The starting design is an antibody Fv that sits against a mostly helical, acid-rich face of its target, a glycosyltransferase subfamily 4-like N-terminal domain-containing protein. Nothing here is measured: structures and outcomes are all predictions.

Target sequence: MSLVLFLSAPFESDVQPNLGLASELITRGEKVTFFSSDEFKQPIEEIGADFKAYNKDLDVFGKVKDTGKPKPGLITALLEPMKFIDDIVVQIRGLKFDYAVFSPSYPYANIISQLLGIPQTALGVSN

Starting design: VH: QVQLVQSGAEVKKPGASVKVSCKAFGYTFTTHAIHWVRQAPGQGLEWVGWIIPNSGKTNYAQKFQGRVTMTRDTSISTAYMELSRLRSDDTAVYYCARPGSYTIGLSIWGQGTMVTVSS VL: DIQMTQSPSSVSASVGDRVTIACRASESISRALNWYQQRPGKAPQLLIYAADNLESGVPSRFSGSGSGTDFTLTINSLQPEDFATYYCQQYYSSPRTFGGGTKLEIK

Folding the sequences together gives this model.
């Protein structure tokens, strides 16, 4: 029995594929902890996963930065990665995950995987 | 084809129990929750609860706590809803439904089972 | 429990009209709202999930909008087959709750 960490950006396009994959893992007897935002709590719990919410005050998922007039982009998650990761670390304290699965649009998954110290799997290319 | 097929109509007296079945076809039964929703004649939709077929875990609307029991038999891909101590205001069409593949909304619905409670 | 209030309870409109249906939650539900269509004698059918995502196979004349407590379903260029009752449903917290329904009548 594995303990698996799902990190999904709080968008429908990110959460839906991960719900399918997590449900298959749970059916096979694996335990899943699934991070997203509160609007996805019910669907996540309905597949039998343990839901955890990202801290609402840490706006890391795609807000426009407007200082010094740099070109806009999906850069918000890069500005506070340590606070974001620290919140996740606090919430998963005492749990030892065998691997993590990131949603398709999750920014900088490799860096976050390294900072969390949890191996990432190469799942979900088109599966 | 993914589908849910329910048992036939039931006529019951007040105080009795009814057990409605919902057989799943075309997918792995344990991968999606089965929701139960009812609709009294001429009225709106009312959520009753869900069951997670893999674990058997249930979640019931408070209104039905103590009277509803949801179960499943994974060997025949079938979910059940049993409602006890029936009264006339339990007369309704009872639907089973599940989320679509990769969707949050209930996109797959059974045909409904009319349960009539009359003295 | 989160209460869902739909308005109007019924609406009459002509083919080709634009119709909007409102749904209000008793507390913020973010974007956790679905819309269903129910034709007479049939099971409900999902139209829109997560406030504004069109379910596969649903005509593009249907659209949803809103966040927080106030949501709308819009039907552009109403067709005869759109005669039905429409329900919103929140899934932000248990129990999932439906609005009271809006009956759309073609005049």
């Amino acid at each position: 029995m594995s303990l698996v960490l799902f990190l999904s950006a709080p968008f429908e396009s990110d959460v839906q594929p991960n719900l399918g994959l997590a449900s298959e893992l749970i059916t096979r007897g694996e335990k899943v902890t699934f991070f997203s935002s509160d609007e996805f709590k019910q669907p996540i719990e309905e597949i039998g996963a343990d839901f955890k919410a990202y801290n609402k005050d840490l706006d890391v998922f795609g807000k426009v930065k407007d200082t010094g007039k740099p070109k806009p982009g999906l850069i918000t998650a890069l500005l506070e990665p340590m606070k974001f990761i620290d919140d996740i670390v606090v919430q998963i304290r005492g749990l030892k995950f065998d691997y993590a699965v990131f949603s398709p649009s999750y920014p900088y998954a490799n860096i976050i995987s390294q900072l969390l110290g949890i191996p990432q799997t190469a799942l979900g290319v088109s599966n | 084809q993914v589908q849910l097929v329910q048992s036939g109509a039931e006529v019951k007296k007040p105080g009795a129990s009814v057990k409605v079945s919902c057989k799943a076809f075309g997918y792995t039964f344990t991968t999606h929750a089965i929701h139960w929703v009812r609709q009294a004649p001429g009225q709106g939709l009312e959520w009753v609860g869900w069951i997670i077929p893999n674990s058997g875990k249930t979640n019931y609307a408070q209104k039905f706590q103590g009277r509803v029991t949801m179960t499943r038999d994974t060997s025949i891909s079938t979910a059940y809803m049993e409602l006890s101590r029936l009264r006339s205001d339990d007369t309704a069409v009872y639907y089973c439904a599940r989320p679509g593949s990769y969707t949050i909304g209930l996109s797959i619905w059974g045909q409904g089972t009319m349960v009539t409670v009359s003295s | 429990d989160i209460q869902m209030t739909q308005s109007p309870s019924s609406v009459s409109a002509s083919v080709g009209d634009r119709v909007t249906i409102a749904c209000r939650a008793s507390e913020s539900i973010s974007r956790a709202l679905n819309w269903y269509q129910q034709r007479p004698g049939k099971a409900p059918q999902l139209l829109i999930y997560a406030a504004d995502n069109l379910e596969s196979g649903v005509p593009s004349r249907f659209s949803g909008s809103g966040s927080g407590t106030d949501f709308t379903l819009t039907i552009n260029s109403l067709q005869p087959e759109d005669f039905a009752t429409y329900y919103c449903q929140q899934y932000y917290s248990s129990p999932r709750t439906f609005g009271g329904g809006t009956k759309l009548e073609i005049k």

Residues are numbered sequentially along each chain, not by an antibody scheme. Heavy Ala33, His35, Trp50 and Ile52 join light Arg96 around target Glu46. CDR-H1 hydrogen-bonds to target Ser23 and Thr27, CDR-H3 reaches from target Gln16 to Pro43, and the light chain lies against target Glu12, Asp38, Glu39 and Pro43.

What happens on changing heavy Tyr102 to Ala? This CDR-H3 tyrosine rests against target Pro17 and makes a backbone hydrogen bond to target Gln16. The mutant scores above the start and becomes the working design. Alanine only grazes Gln16, so new contacts do not explain the gain; the large ring may simply be awkward to accommodate.

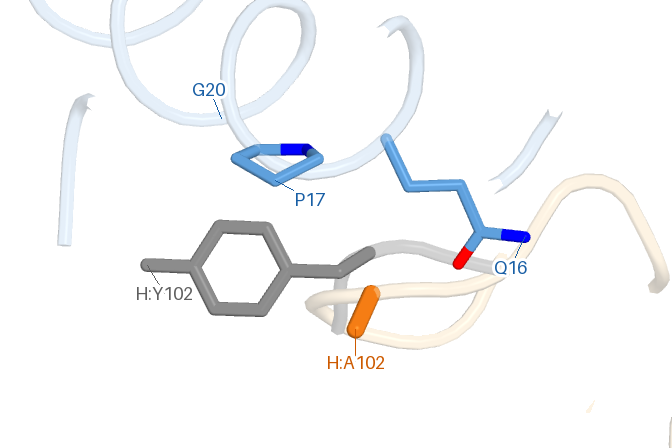
Heavy Tyr102 to Ala, with the old side chain in gray, the new one in orange, and target Gln16, Pro17 and Gly20 in blue. Only one of the repeated predictions is pictured each time, with dashes for its possible hydrogen bonds; the text goes by what most predictions agree on, which may be fewer bonds.

How does a charge reversal, light Arg31 to Glu, fare? The arginine, in CDR-L1, forms a salt bridge with target Glu12. Predicted affinity is far lower, and the arginine stays. The mutant cannot be placed reliably on the target, but a likely cause is that an attraction has become a repulsion between two acids.

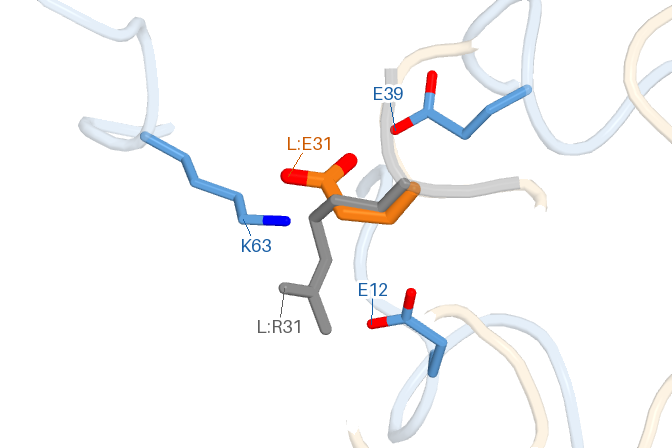
Light Arg31 to Glu, overlaid on the earlier design's pose, with target Glu12, Glu39 and Lys63.

What about heavy Thr103 to His? This CDR-H3 threonine has a backbone hydrogen bond to target Gln16. The mutant scores far below the working design, and its position on the target is uncertain. An imidazole ring may need more room than this part of the loop has.

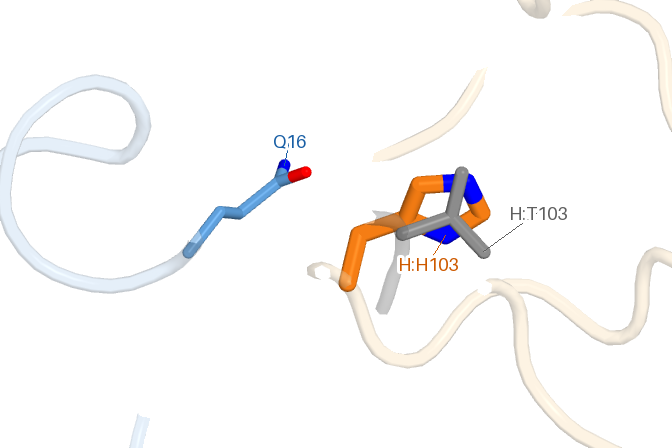
Heavy Thr103 to His, overlaid on the earlier pose beside target Gln16.

In CDR-L3, what comes of changing light Tyr91 to Val? The tyrosine lies against target Pro43. The result is much lower predicted affinity, with no dependable model of the complex. Aromatic rings pair well with proline, and a short, branched valine probably cannot cover the same surface.

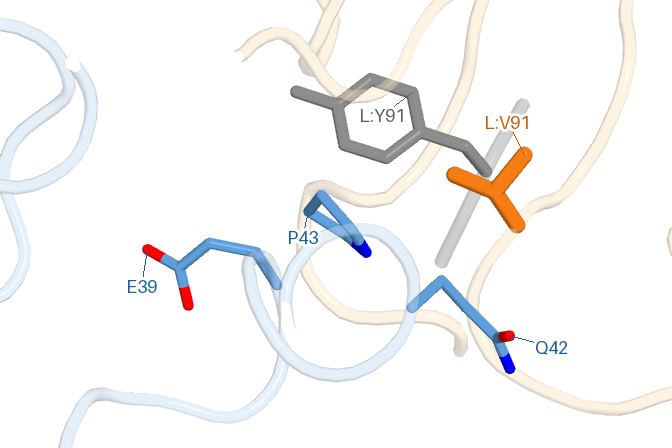
Light Tyr91 to Val, with target Glu39, Gln42 and Pro43.

How does heavy Thr103 to Gly compare? The threonine is still in place, with its backbone hydrogen bond to target Gln16. Predicted affinity is higher, so Gly103 joins Ala102 in the working design. The glycine lightly brushes target Leu19 and Pro43, while the hydrogen bond and a contact between heavy Ile104 and target Gln16 both disappear. Given the histidine result, less bulk or a freer backbone plausibly lets the loop settle more comfortably.

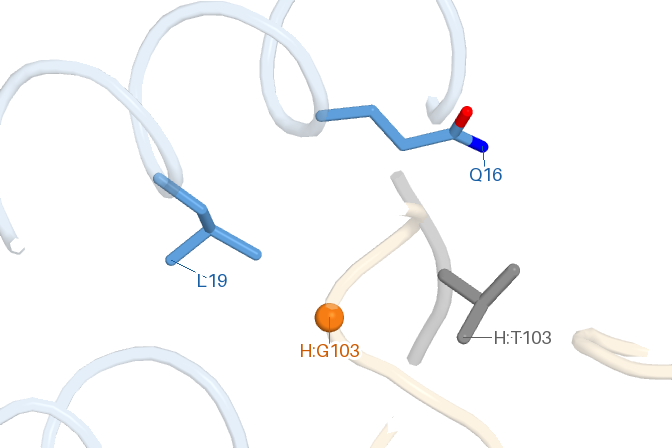
Heavy Thr103 to Gly, with target Gln16 and Leu19.

What does heavy Thr30 to Asp do in CDR-H1? The threonine makes a backbone hydrogen bond to target Thr27. This mutant scores below the working design and is set aside. Aspartate keeps only a faint contact with Thr27, and the bond is gone. The new side chain may shift the loop, which is how even a backbone bond can depend on residue identity.

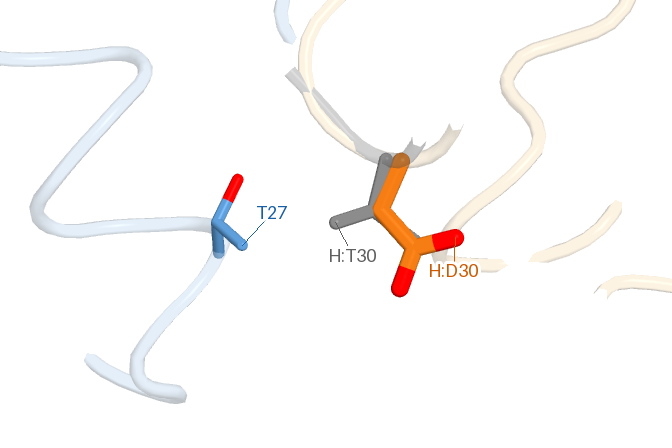
Heavy Thr30 to Asp, next to target Thr27.

And its neighbor, heavy Thr31 to His? This threonine leans on target Thr27 and forms a backbone hydrogen bond to target Ser23. Predicted affinity falls far below that of the working design. No clear binding arrangement emerges, though the larger ring could crowd a loop that runs close to the target helix.

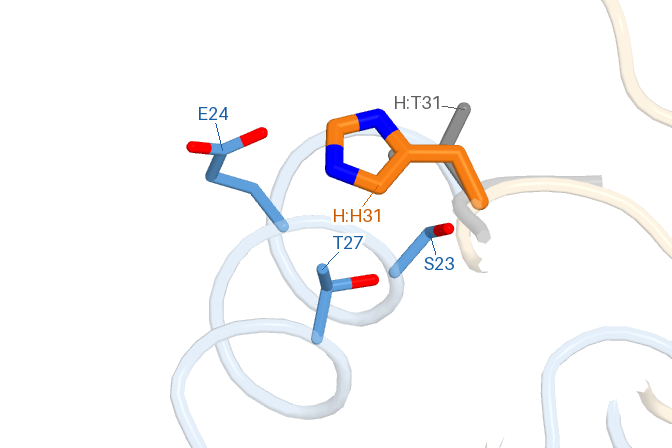
Heavy Thr31 to His, with target Ser23, Glu24 and Thr27.

What is the effect of light Ala32 to Arg? The alanine, in CDR-L1, just reaches target Glu39. The mutant scores far below the working design, and the modelled complex is unreliable. A positive charge looks well matched to this acidic patch, but there may be too little space for so long a side chain.

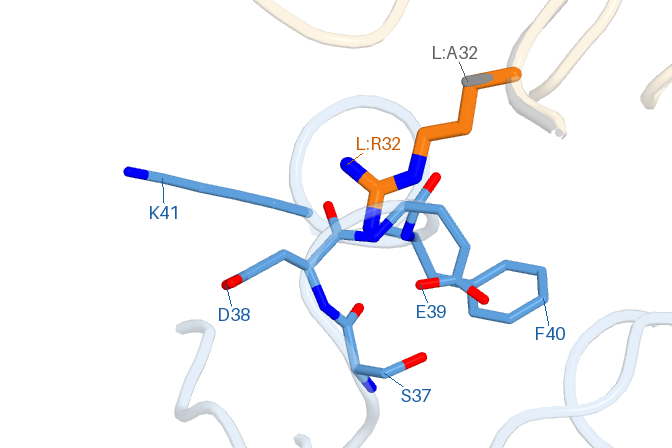
Light Ala32 to Arg, overlaid on the earlier pose, with target Ser37, Asp38, Glu39, Phe40 and Lys41.

How does CDR-H2 respond to heavy Ile52 to Tyr? The isoleucine presses against target Glu46. Predicted affinity is much lower. There is no trustworthy structure to inspect, but a long, rigid tyrosine might disturb the cluster of side chains around that glutamate.

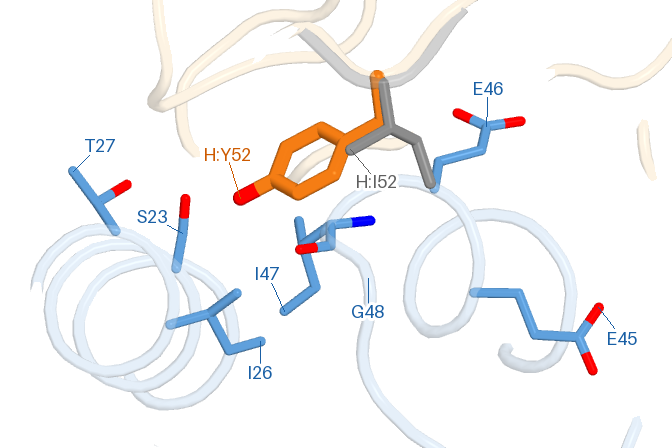
Heavy Ile52 to Tyr, overlaid on the earlier pose, with nearby target residues including Ile26, Glu45 and Glu46.

Back in CDR-H3, what follows from heavy Ala102 to Leu? In the working design, the alanine now sits snugly against target Gln16. Leucine scores far below it and leaves the placement of the Fv unresolved. Alanine has outranked both tyrosine and leucine, which suggests that small size matters more here than hydrophobic surface.

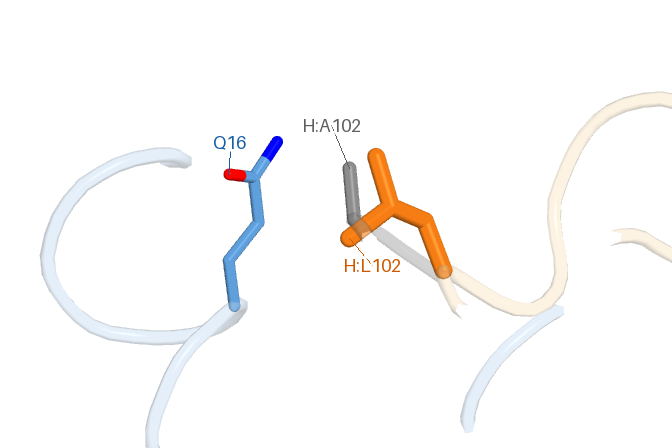
Heavy Ala102 to Leu, beside target Gln16.

Where does light Asn53 to Asp rank? This CDR-L2 asparagine makes glancing contact with target Glu12. The replacement scores far below the working design, with no convincing fit to the target. The two side chains are almost the same shape, so the likely problem is the new negative charge beside Glu12.

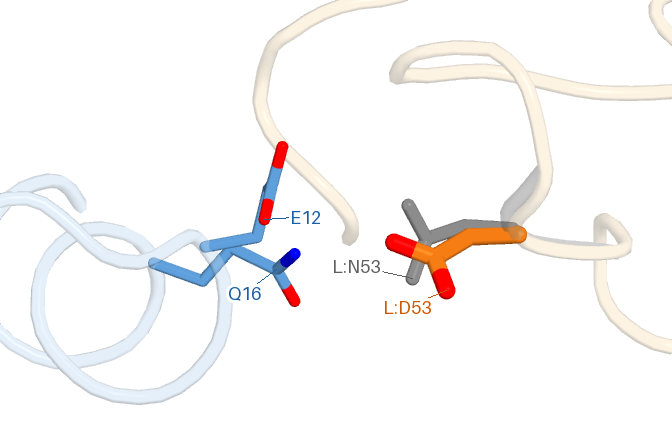
Light Asn53 to Asp, overlaid on the earlier pose, with target Glu12 and Gln16.

What if one ring replaces another, as in light Tyr92 to His? The CDR-L3 tyrosine spreads across target Asp38 and Glu39. Predicted affinity is far lower with histidine, and its contacts cannot be assigned with confidence. The smaller, more polar ring perhaps fails to reproduce the tyrosine's broad packing.

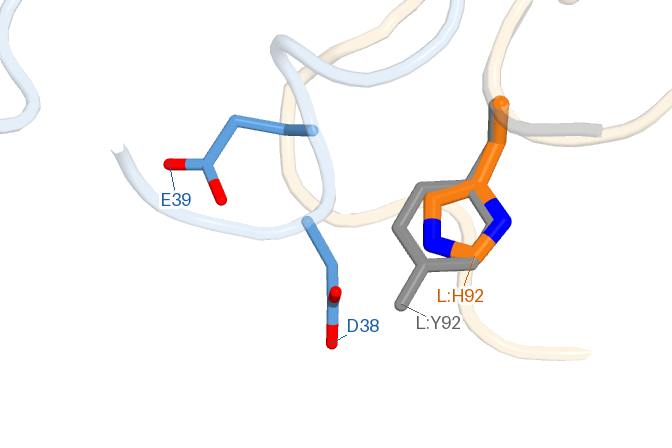
Light Tyr92 to His, with target Asp38 and Glu39.

What does heavy Ile104 to Phe change? In the working design, this CDR-H3 isoleucine rests on target Pro43. The mutant scores above that design, and the replacement is carried forward. Phenylalanine keeps the Pro43 contact and also meets target Glu12, Val15, Leu19 and Phe40. It appears to fill a largely hydrophobic hollow between helices, enough to outweigh light Tyr49 losing its hydrogen bond and packing with target Gln16.

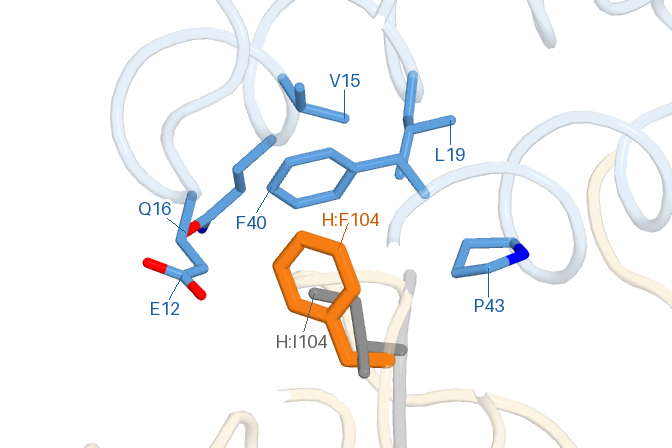
Heavy Ile104 to Phe, with target Glu12, Val15, Gln16, Leu19, Phe40 and Pro43.

How does light Ala32 to Lys turn out? The alanine still only skims target Glu39. Predicted affinity is much lower, and the alanine stays. Yet the lysine forms salt bridges with target Glu12 and Glu39 and lies against Glu39 and Phe40. Nearby, light Ser30 trades its packing on target Glu39 for a hydrogen bond, and light Tyr92 loses its packing on target Asp38. These contacts alone do not explain so large a drop. Since arginine also fares badly, crowding or the cost of stripping water from a charge may outweigh the new bridges.

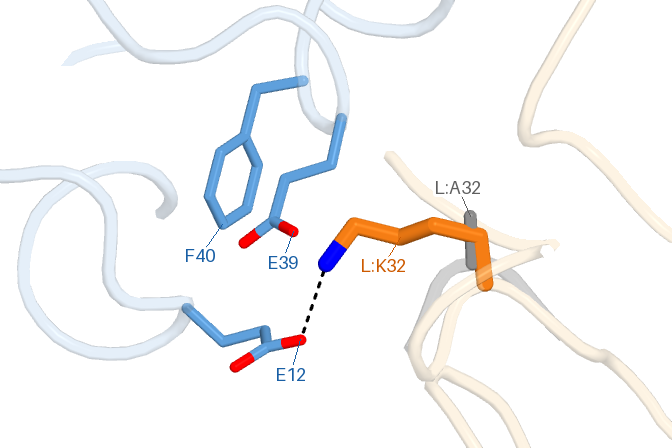
Light Ala32 to Lys, with target Glu12, Glu39 and Phe40.

The best design of the series combines heavy Tyr102 to Ala, Thr103 to Gly and Ile104 to Phe, with the light chain unchanged. It scores far above the start, and its interface is predicted with confidence.

Final design: VH: QVQLVQSGAEVKKPGASVKVSCKAFGYTFTTHAIHWVRQAPGQGLEWVGWIIPNSGKTNYAQKFQGRVTMTRDTSISTAYMELSRLRSDDTAVYYCARPGSAGFGLSIWGQGTMVTVSS VL: DIQMTQSPSSVSASVGDRVTIACRASESISRALNWYQQRPGKAPQLLIYAADNLESGVPSRFSGSGSGTDFTLTINSLQPEDFATYYCQQYYSSPRTFGGGTKLEIK

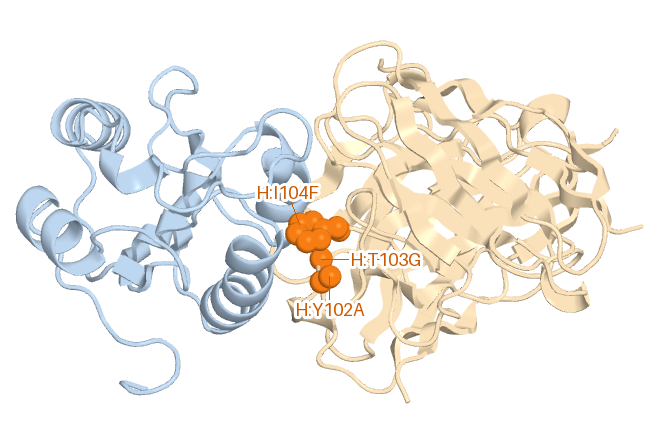
The whole final complex, with the target in pale blue, the binder in pale orange, and side chains that differ from the start as orange spheres.

Against this target, the predictions favor a CDR-H3 with two small residues followed by an aromatic one: alanine at heavy 102 against target Gln16, glycine at heavy 103, and phenylalanine at heavy 104 among target Val15, Leu19, Phe40 and Pro43. They also favor tyrosines at light 91 and 92, covering target Pro43, Asp38 and Glu39, and threonines at heavy 30 and 31, with backbone hydrogen bonds to target Thr27 and Ser23.

Among the target's acids, Glu12 pairs with light Arg31. Target Glu46 is held by light Arg96 and heavy Ala33, His35, Trp50 and Ile52, although only Ile52 in that group is varied here. The predictions argue against negative charge at light 31 or 53 near target Glu12, against smaller substitutes for the two CDR-L3 tyrosines, and against aspartate at heavy 30 or extra bulk at heavy 31, 52, 102 or 103. At light 32, they prefer a small alanine to a long, positive side chain, even with target acids within reach.